A phenylalanine on a short helix, with an arginine as its next neighbor, marked the site on this target, a carrier domain-containing protein from Streptomyces. The binder was a 121-residue nanobody. All structures and binding outcomes here were computed, and none was measured in an experiment.

Target sequence: MEYLGATVEELRELPPHEFRKAVEALVAQEFRTALYMTEDEELPLDVGFFDLGLTSLRLSDIKQVLETRLQQEIDIAVLFRRPTVGQLIDYLSGE

Starting nanobody: QVQLQESGGGLVQAGGSLRLSCAASRSISSFLLMNWYRQPPGMQRELVATIMREGIIYYADSVKGRFTISRDRARNTVYLQMNSLKPEDTGVYYCNALRSNGEGGGVDDYWGQGTQVTVSS

This is the structural model for those sequences.
């Protein structure tokens, strides 16, 4: 929650553990929005994006939003190779 | 199993153009997406361009406006037209394809051997 309002400069200064929490919050927000979920609903972390009902177009939109928020390019193929929310969080956090 | 074979690399002066080809041993309509990556000297491999089965195309910011990805389904070939080349574009260029393996969104990941592009100043 509190990470959703942070600037990229604030995120870059976080220790690794806190940075991961920020990535978790940002990614979860975008996927809940794309899936029309409320904050009370459990976001599946281990279900494939296409099994959740997302399209390639919707995934590309999510990529663009996350790139803007994190100010880093995201390899679009990662969304296909690592096609779950949990895997995407791991990818974005481990850099 | 899928075989990918790149061609068209070479030495070119800055400002020049090259066209890379990636011939696939299986219909390219079967792939979820095809990619061009490059590995500059001493650096990690990076995505250059993507074309998805649906026709959605993406470019890395560093090549946008200069490079064009396209495909020819009849020849099972994907191309990368590289214009206005810079020394920074030097590297080994790899063709990559992802195909659904039919298991809940899982993919098979295929790579070519790479083709060298060298841009001299």
């Amino acid at each position: 929650m509190e990470y959703l309002g942070a600037t990229v400069e604030e995120l870059r200064e976080l220790p690794p553990h806190e940075f991961r929490k920020a990535v978790e919050a940002l990614v979860a927000q975008e996927f809940r929005t794309a899936l029309y979920m409320t904050e009370d609903e459990e976001l599946p972390l281990d279900v494939g994006f296409f099994d959740l009902g997302l399209t390639s177009l919707r995934l590309s939109d999510i990529k663009q939003v996350l790139e803007t928020r994190l100010q880093q390019e995201i390899d679009i193929a990662v969304l296909f190779r690592r096609p779950t929310v949990g895997q995407l969080i791991d990818y974005l956090s481990g850099e | 199993q899928v075989q990918l074979q790149e061609s068209g690399g070479g030495l070119v002066q800055a400002g020049g153009s090259l066209r890379l080809s990636c011939a696939a041993s299986r219909s390219i309509s079967s792939f979820l997406l095809m990619n061009w990556y490059r590995q500059p000297p001493g650096m990690q491999r990076e995505l250059v361009a993507t074309i998805m089965r649906e026709g959605i195309i993406y470019y890395a910011d560093s090549v946008k406006g200069r490079f064009t990805i396209s495909r020819d389904r009849a020849r099972n070939t994907v191309y990368l037209q590289m214009n206005s080349l810079k020394p920074e574009d030097t590297g080994v260029y790899y063709c990559n394809a992802l195909r659904s393996n039919g298991e809940g969104g899982g993919v098979d990941d295929y790579w070519g051997q790479g083709t060298q592009v060298t841009v001299s100043s």

Numbering ran sequentially along each chain, not by an antibody scheme. At the start, all three of the nanobody's CDR loops and part of its framework met the target, around its F80 and R81 and a neighboring helix bearing S56, L57 and S60. Each candidate made replacements in the nanobody and was compared with the baseline, the best design up to that point.

## Candidate 1: M52R, L98N, G105D

In CDR2, M52 lay against target I76 and F80. In CDR3, L98 touched target A77 and R81, while G105 grazed F80 and P83. Owing to M52R, L98N and G105D, the predicted complex weakened greatly, and the starting design remained the baseline. No reliable binding arrangement emerged. Putting polar groups on a largely hydrophobic patch was a plausible cause, though no single replacement could be blamed.

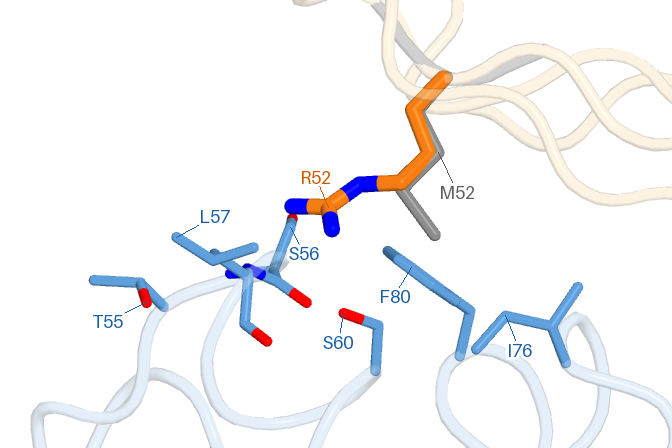
M52R laid onto the baseline's pose near target S56, I76 and F80, with the old side chain gray, the new one orange and target residues blue. The close-ups each come from a single predicted structure, whose polar contacts are dashed; the text goes by what most predictions agree on, which may be fewer bonds.

## Candidate 2: D109Y

D109 in CDR3 formed a salt bridge with target R81. D109Y left the nanobody's predicted hold far looser and was dropped. The model could not place the binder with confidence. Tyrosine lacks the negative charge that complements arginine, so the lost ion pair was the likely reason, perhaps compounded by the ring's bulk.

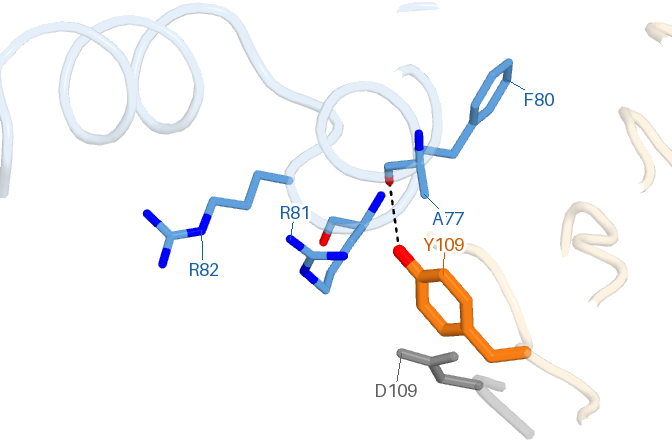
D109Y beside target A77, F80, R81 and R82.

## Candidate 3: L33I, Y58F, G105N

L33 in CDR1 touched target A77 and F80, Y58 in CDR2 met I76 and hydrogen-bonded to S60, and G105 skimmed F80 and P83. The outcome of L33I, Y58F and G105N was a gain in predicted binding, and this became the baseline.

I33 added target I76 to its contacts. F58 gave up the hydrogen bond but lay across target S60, K63, Q64 and I76, and N105 rested on G48 and P83. Broader surface contact probably outweighed the lost bond, but the credit could not be divided.

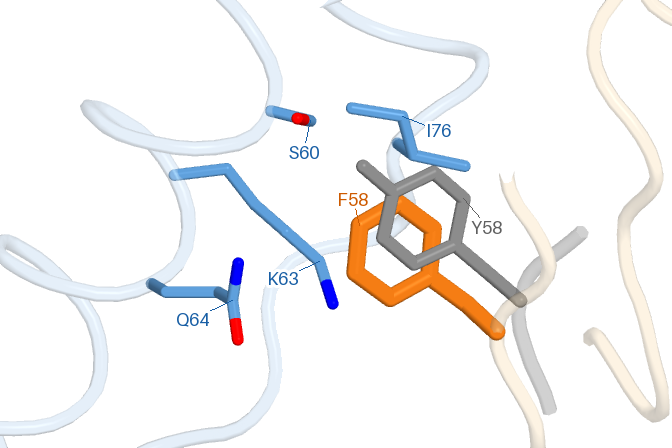
Y58F among target S60, K63, Q64 and I76.

## Candidate 4: I56V

I56 in CDR2 leaned on target L57 and S60. Judged against the baseline, I56V conferred diminished predicted binding and was not kept. Valine, one carbon shorter, reached only L57. Binder F58 also lost target Q64, and binder D61 lost E73, suggesting that the extra carbon helped seat this side of the interface.

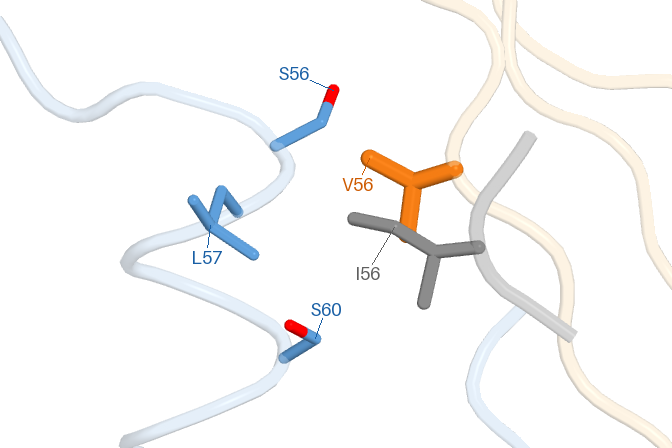
I56V near target S56, L57 and S60.

## Candidate 5: I33D

I33 sat against target I76, A77 and F80. With I33D installed, the nanobody was predicted to be a far inferior binder, and the baseline stood. No dependable pose was found. Aspartate would have had to shed water among nonpolar side chains that offered its charge no partner, which probably explained why leucine and isoleucine fitted here and it did not.

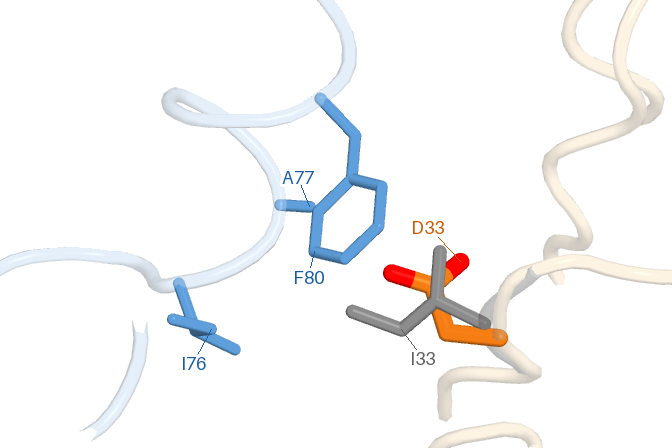
I33D laid onto the baseline's pose near target I76, A77 and F80.

## Candidate 6: N96S

N96, at the base of CDR3, hydrogen-bonded to target R81. After N96S, the nanobody was predicted to bind about as before, so the baseline kept asparagine. The serine hydroxyl made a hydrogen bond to the same arginine, apparently doing the amide's job with a smaller side chain.

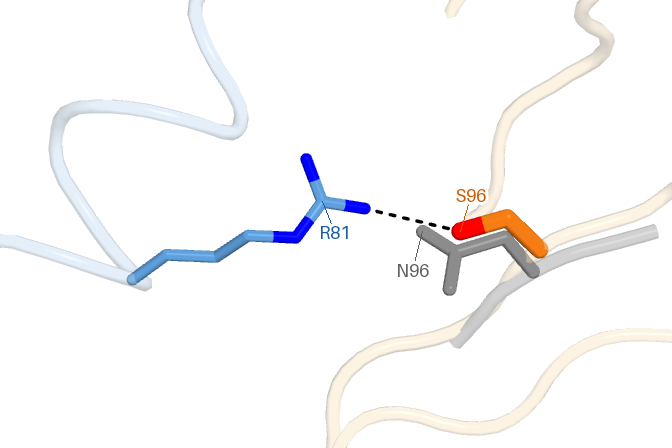
N96S beside target R81.

## Candidate 7: L32F

L32 in CDR1 rested against target F80. Owing to L32F, the modelled complex weakened, and leucine stayed. The new ring still touched F80 but found no further partner. The contacts did not explain the loss, although a rigid ring may have fitted less comfortably than an aliphatic chain.

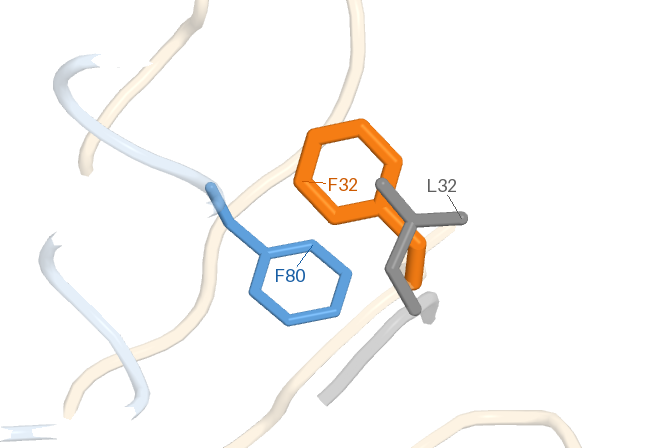
L32F beside target F80.

## Candidate 8: N35T, N96S

N35 in CDR1 brushed target A77, and N96 hydrogen-bonded to R81. Together, N35T and N96S left the predicted hold tighter, and both entered the baseline.

Their own contacts were unchanged. Elsewhere, binder D109 lay more closely against target R81, and framework L47 reached target E73. Binder D61 left E73, losing a backbone hydrogen bond but also relieving a close approach of two negative charges. Since N96S alone had been neutral, N35T probably contributed, by itself or with the serine, through a small shift in seating.

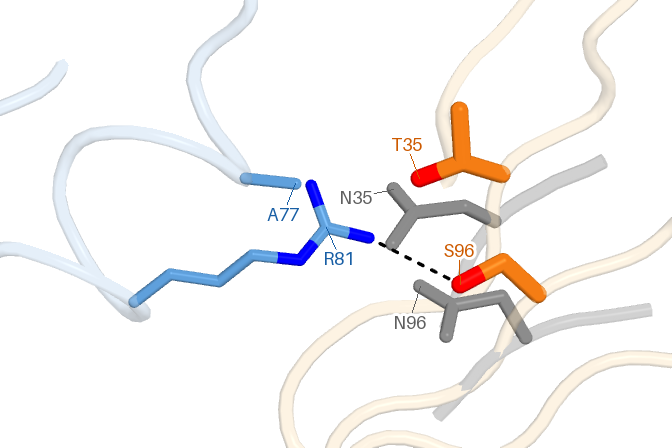
N96S and N35T near target A77 and R81.

## Candidate 9: T35N, F58Y

T35 lightly touched target A77, while F58 spanned S60, K63, Q64 and I76. The outcome of T35N and F58Y, both returns to starting residues, was a large loss of predicted binding, and neither was kept.

N35 grazed target A77 and R81, and Y58 retained only I76. Binder I33 lost target I76, and binder S96 lost its bond to R81. The added hydroxyl may have displaced the ring, or the amide may have disturbed the arginine; the pair could not distinguish these.

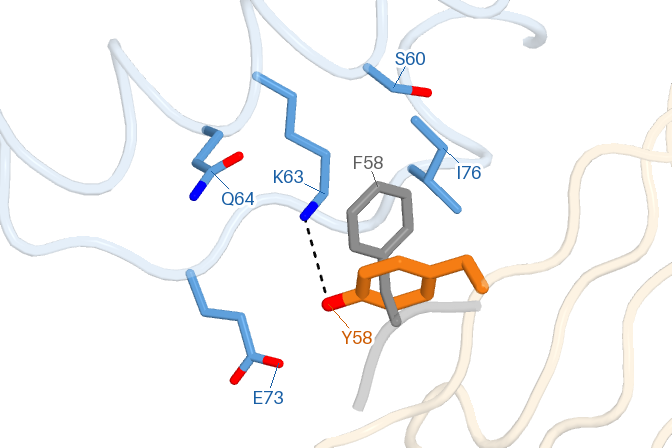
F58Y near target S60, K63, Q64, E73 and I76.

## Candidate 10: L32I, D109E

L32 touched target F80, and D109 was paired with R81. Against the baseline, L32I and D109E conferred no real change in predicted binding and were not adopted. I32 still met F80 and E109 kept the salt bridge, although binder S96 lost its bond to R81. Preserving aliphatic character and negative charge seemed to matter more than exact shape.

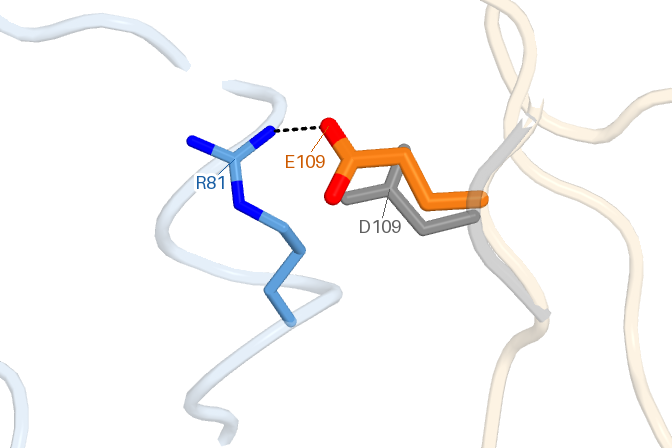
D109E beside target R81.

## Candidate 11: G104A

G104 in CDR3 had no consistent contact with the target. With G104A installed, the nanobody was predicted to be a superior binder, and it became the baseline. The methyl group only brushed target F50 and D51, but neighboring binder N105 gained a hydrogen bond to the backbone of target F49. Alanine allows fewer backbone conformations than glycine, so it may have steadied the loop where the asparagine could engage.

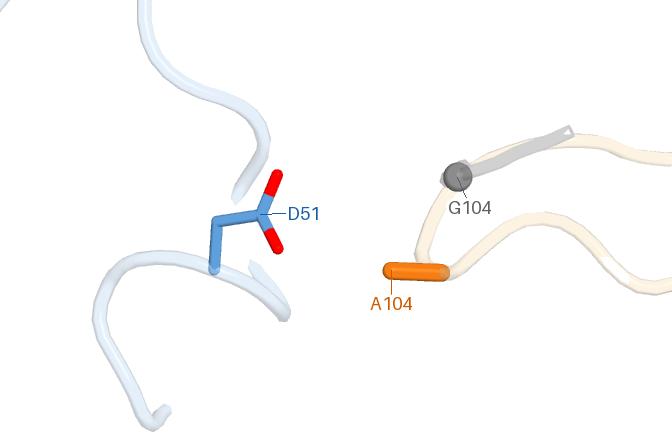
G104A near target D51.

## Candidate 12: F58I

F58 covered target S60, K63, Q64 and I76. After F58I, the nanobody was expected to bind far more loosely, and phenylalanine stayed. Isoleucine reached only K63 and I76. Binder E54 gained a hydrogen bond to target S56, but binder N105 lost G48 and its bonds to the backbone of target F49 and F50. Losing the flat ring may have tilted the whole nanobody.

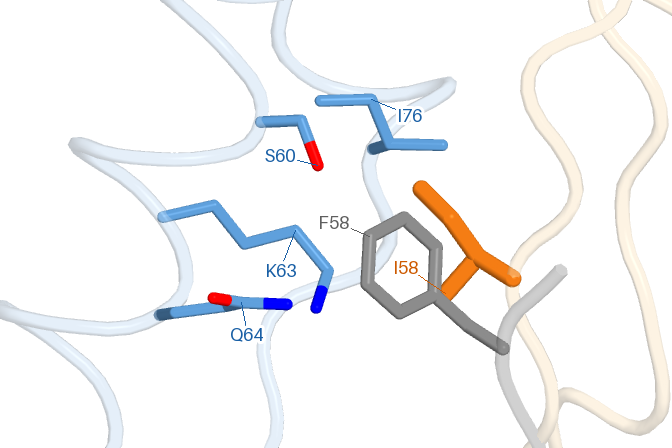
F58I among target S60, K63, Q64 and I76.

## Candidate 13: T35A, F58D, S96W

T35 grazed target A77, F58 bridged from the S60 helix to I76, and S96 hydrogen-bonded to R81. Owing to T35A, F58D and S96W, the predicted complex weakened greatly, and all were discarded. No credible pose remained. A carboxylate replacing the ring and a bulky indole replacing the small hydroxyl were both plausible causes.

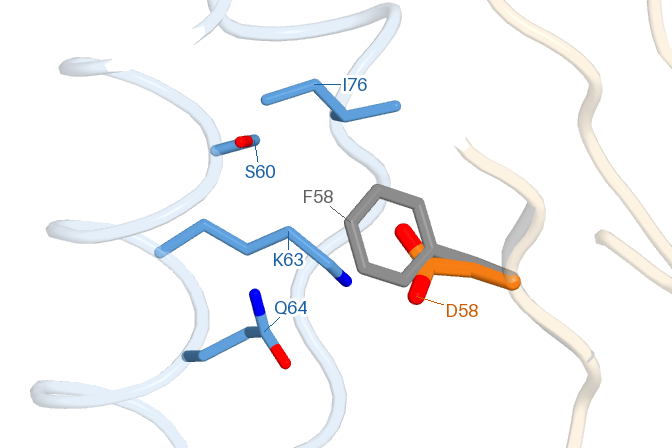
F58D laid onto the baseline's pose near target S60, K63, Q64 and I76.

## Candidate 14: T50F

T50 in CDR2 touched target I76. T50F left the predicted hold far looser, so threonine stayed. The model settled on no trustworthy arrangement. Binder I33, M52 and F58 already surrounded I76, and there was probably no room for another ring, however hydrophobic the setting.

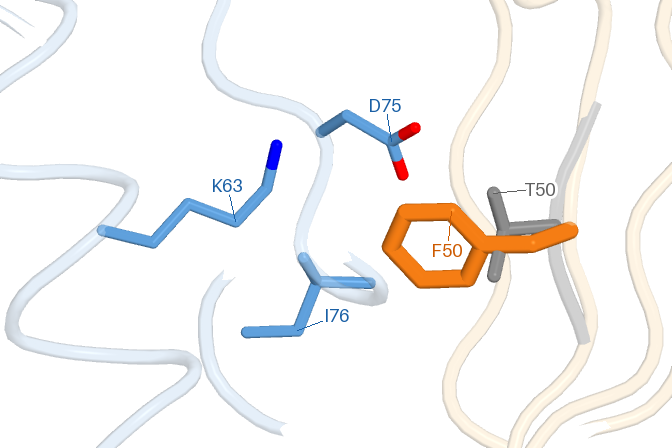
T50F laid onto the baseline's pose near target K63, D75 and I76.

## Candidate 15: F58L, A104G

F58 lay across target S60, K63, Q64 and I76, and A104 skimmed F50 and D51. The outcome of F58L and A104G was a large loss of predicted binding, leaving the baseline unchanged. L58 kept only K63 and I76, G104 made no lasting contact, and binder N105 lost its bonds to the target backbone. Reduced coverage and a more flexible loop could both have contributed.

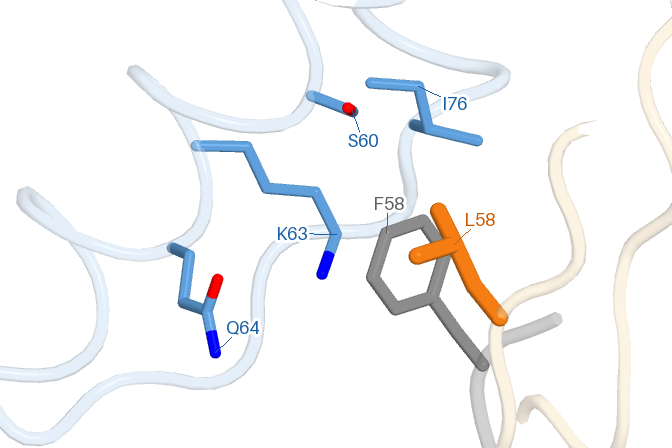
F58L among target S60, K63, Q64 and I76.

## Candidate 16: F58I, N105Y

F58 held its usual patch around target K63. N105 touched target G48, F50 and P83 and hydrogen-bonded to D51 and the backbone of F49 and F50. Judged against the baseline, F58I and N105Y conferred greatly diminished predicted binding and were dropped.

I58 again met only target K63 and I76. Y105 reached target V47 and T84 and bonded to D51 and the G48 backbone, but binder Y37 and S96 lost their bonds to R81. F58I had been very costly alone, so the tyrosine evidently did not rescue it, and its own effect remained unknown.

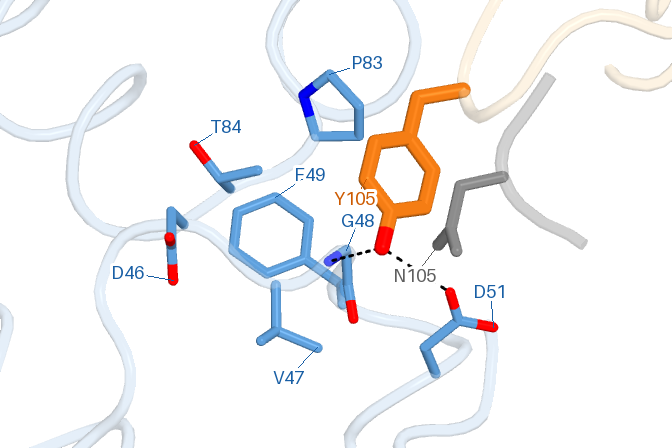
N105Y near target V47, G48, F49, D51, P83 and T84.

## Candidate 17: F58W

F58 contacted target S60, K63, Q64 and I76. With F58W installed, the nanobody was predicted to be a far inferior binder and was set aside. Tryptophan touched the same residues, but binder M52 lost target I76, N105 lost its bond to target F49, and D109 lay less closely against R81. The larger ring may have kept its own contacts by pushing the rest of the nanobody out of position.

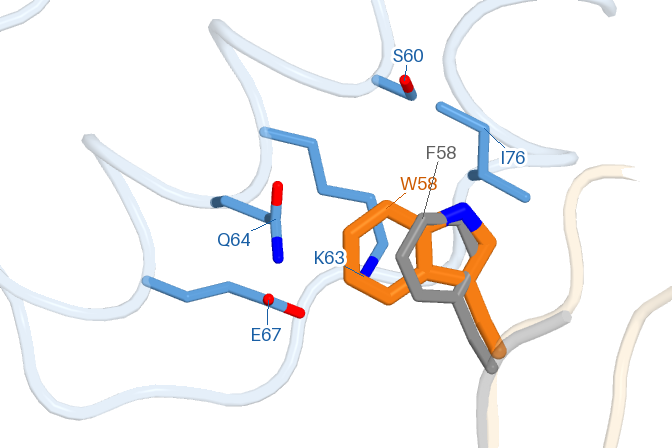
F58W near target S60, K63, Q64, E67 and I76.

## Candidate 18: L98R, N105D, D109Y

L98 lay on target A77, F80 and R81, N105 bonded to the F49 to D51 stretch, and D109 paired with R81. After L98R, N105D and D109Y, the nanobody was expected to bind far more loosely, and none was retained. No convincing pose was obtained. D109Y had done as much alone, so the others could not be judged, although they would have brought like charges near target R81 and D51, respectively.

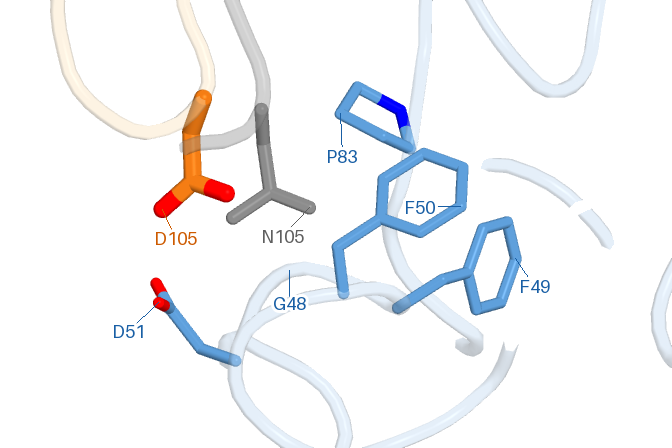
N105D laid onto the baseline's pose near target G48, F49, F50, D51 and P83.

## Candidate 19: F58L, L98V

F58 spanned target S60, K63, Q64 and I76, and L98 touched A77, F80 and R81. Owing to F58L and L98V, the modelled complex weakened greatly, and the baseline stood. L58 retained only I76, V98 lost A77, and framework L47 came away from target E73 and D75. Both smaller side chains covered less surface, which probably loosened the fit, though neither was tested alone.

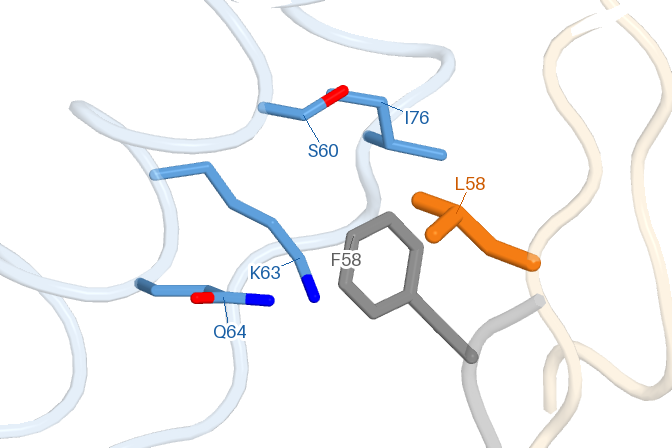
F58L near target S60, K63, Q64 and I76.

## The best design

Candidate 11 was the best overall, carrying L33I, N35T, Y58F, N96S, G104A and G105N. It was predicted to bind far better than the starting nanobody, with a confidently modelled interface.

Final sequence: QVQLQESGGGLVQAGGSLRLSCAASRSISSFLIMTWYRQPPGMQRELVATIMREGIIFYADSVKGRFTISRDRARNTVYLQMNSLKPEDTGVYYCSALRSNGEANGVDDYWGQGTQVTVSS

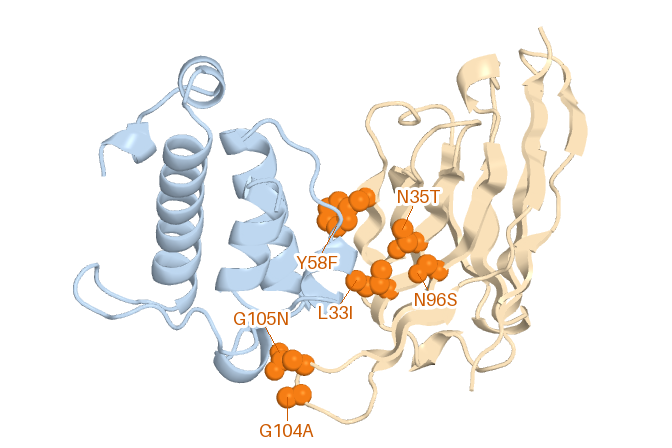
The whole final complex, with the target pale blue, the binder pale orange and side chains that differ from the start as orange spheres.

## What the predictions favored

The predictions favored close nonpolar cover for target I76, A77 and F80, supplied by binder L32, I33, M52, L98 and V107, with a small threonine at 50. Beside this patch, phenylalanine suited binder position 58 best, spanning target S60, K63, Q64 and I76, while isoleucine at 56 did better than valine against the helix bearing L57.

Target R81 was best served by an acid at binder 109, with hydrogen bonds from Y37 and a small polar residue at 96. Threonine at 35 was favored together with serine at 96. At the rim, the predictions favored alanine at 104 beside an asparagine at 105 that bonded to target D51 and the backbone of F49 and F50.

They disfavored charge in the hydrophobic center, as at binder 33, added rings at 32 and 50, and tyrosine in place of the acid at 109. At 58, isoleucine and tryptophan were each very costly alone, and every candidate that replaced the phenylalanine was predicted to bind far more weakly.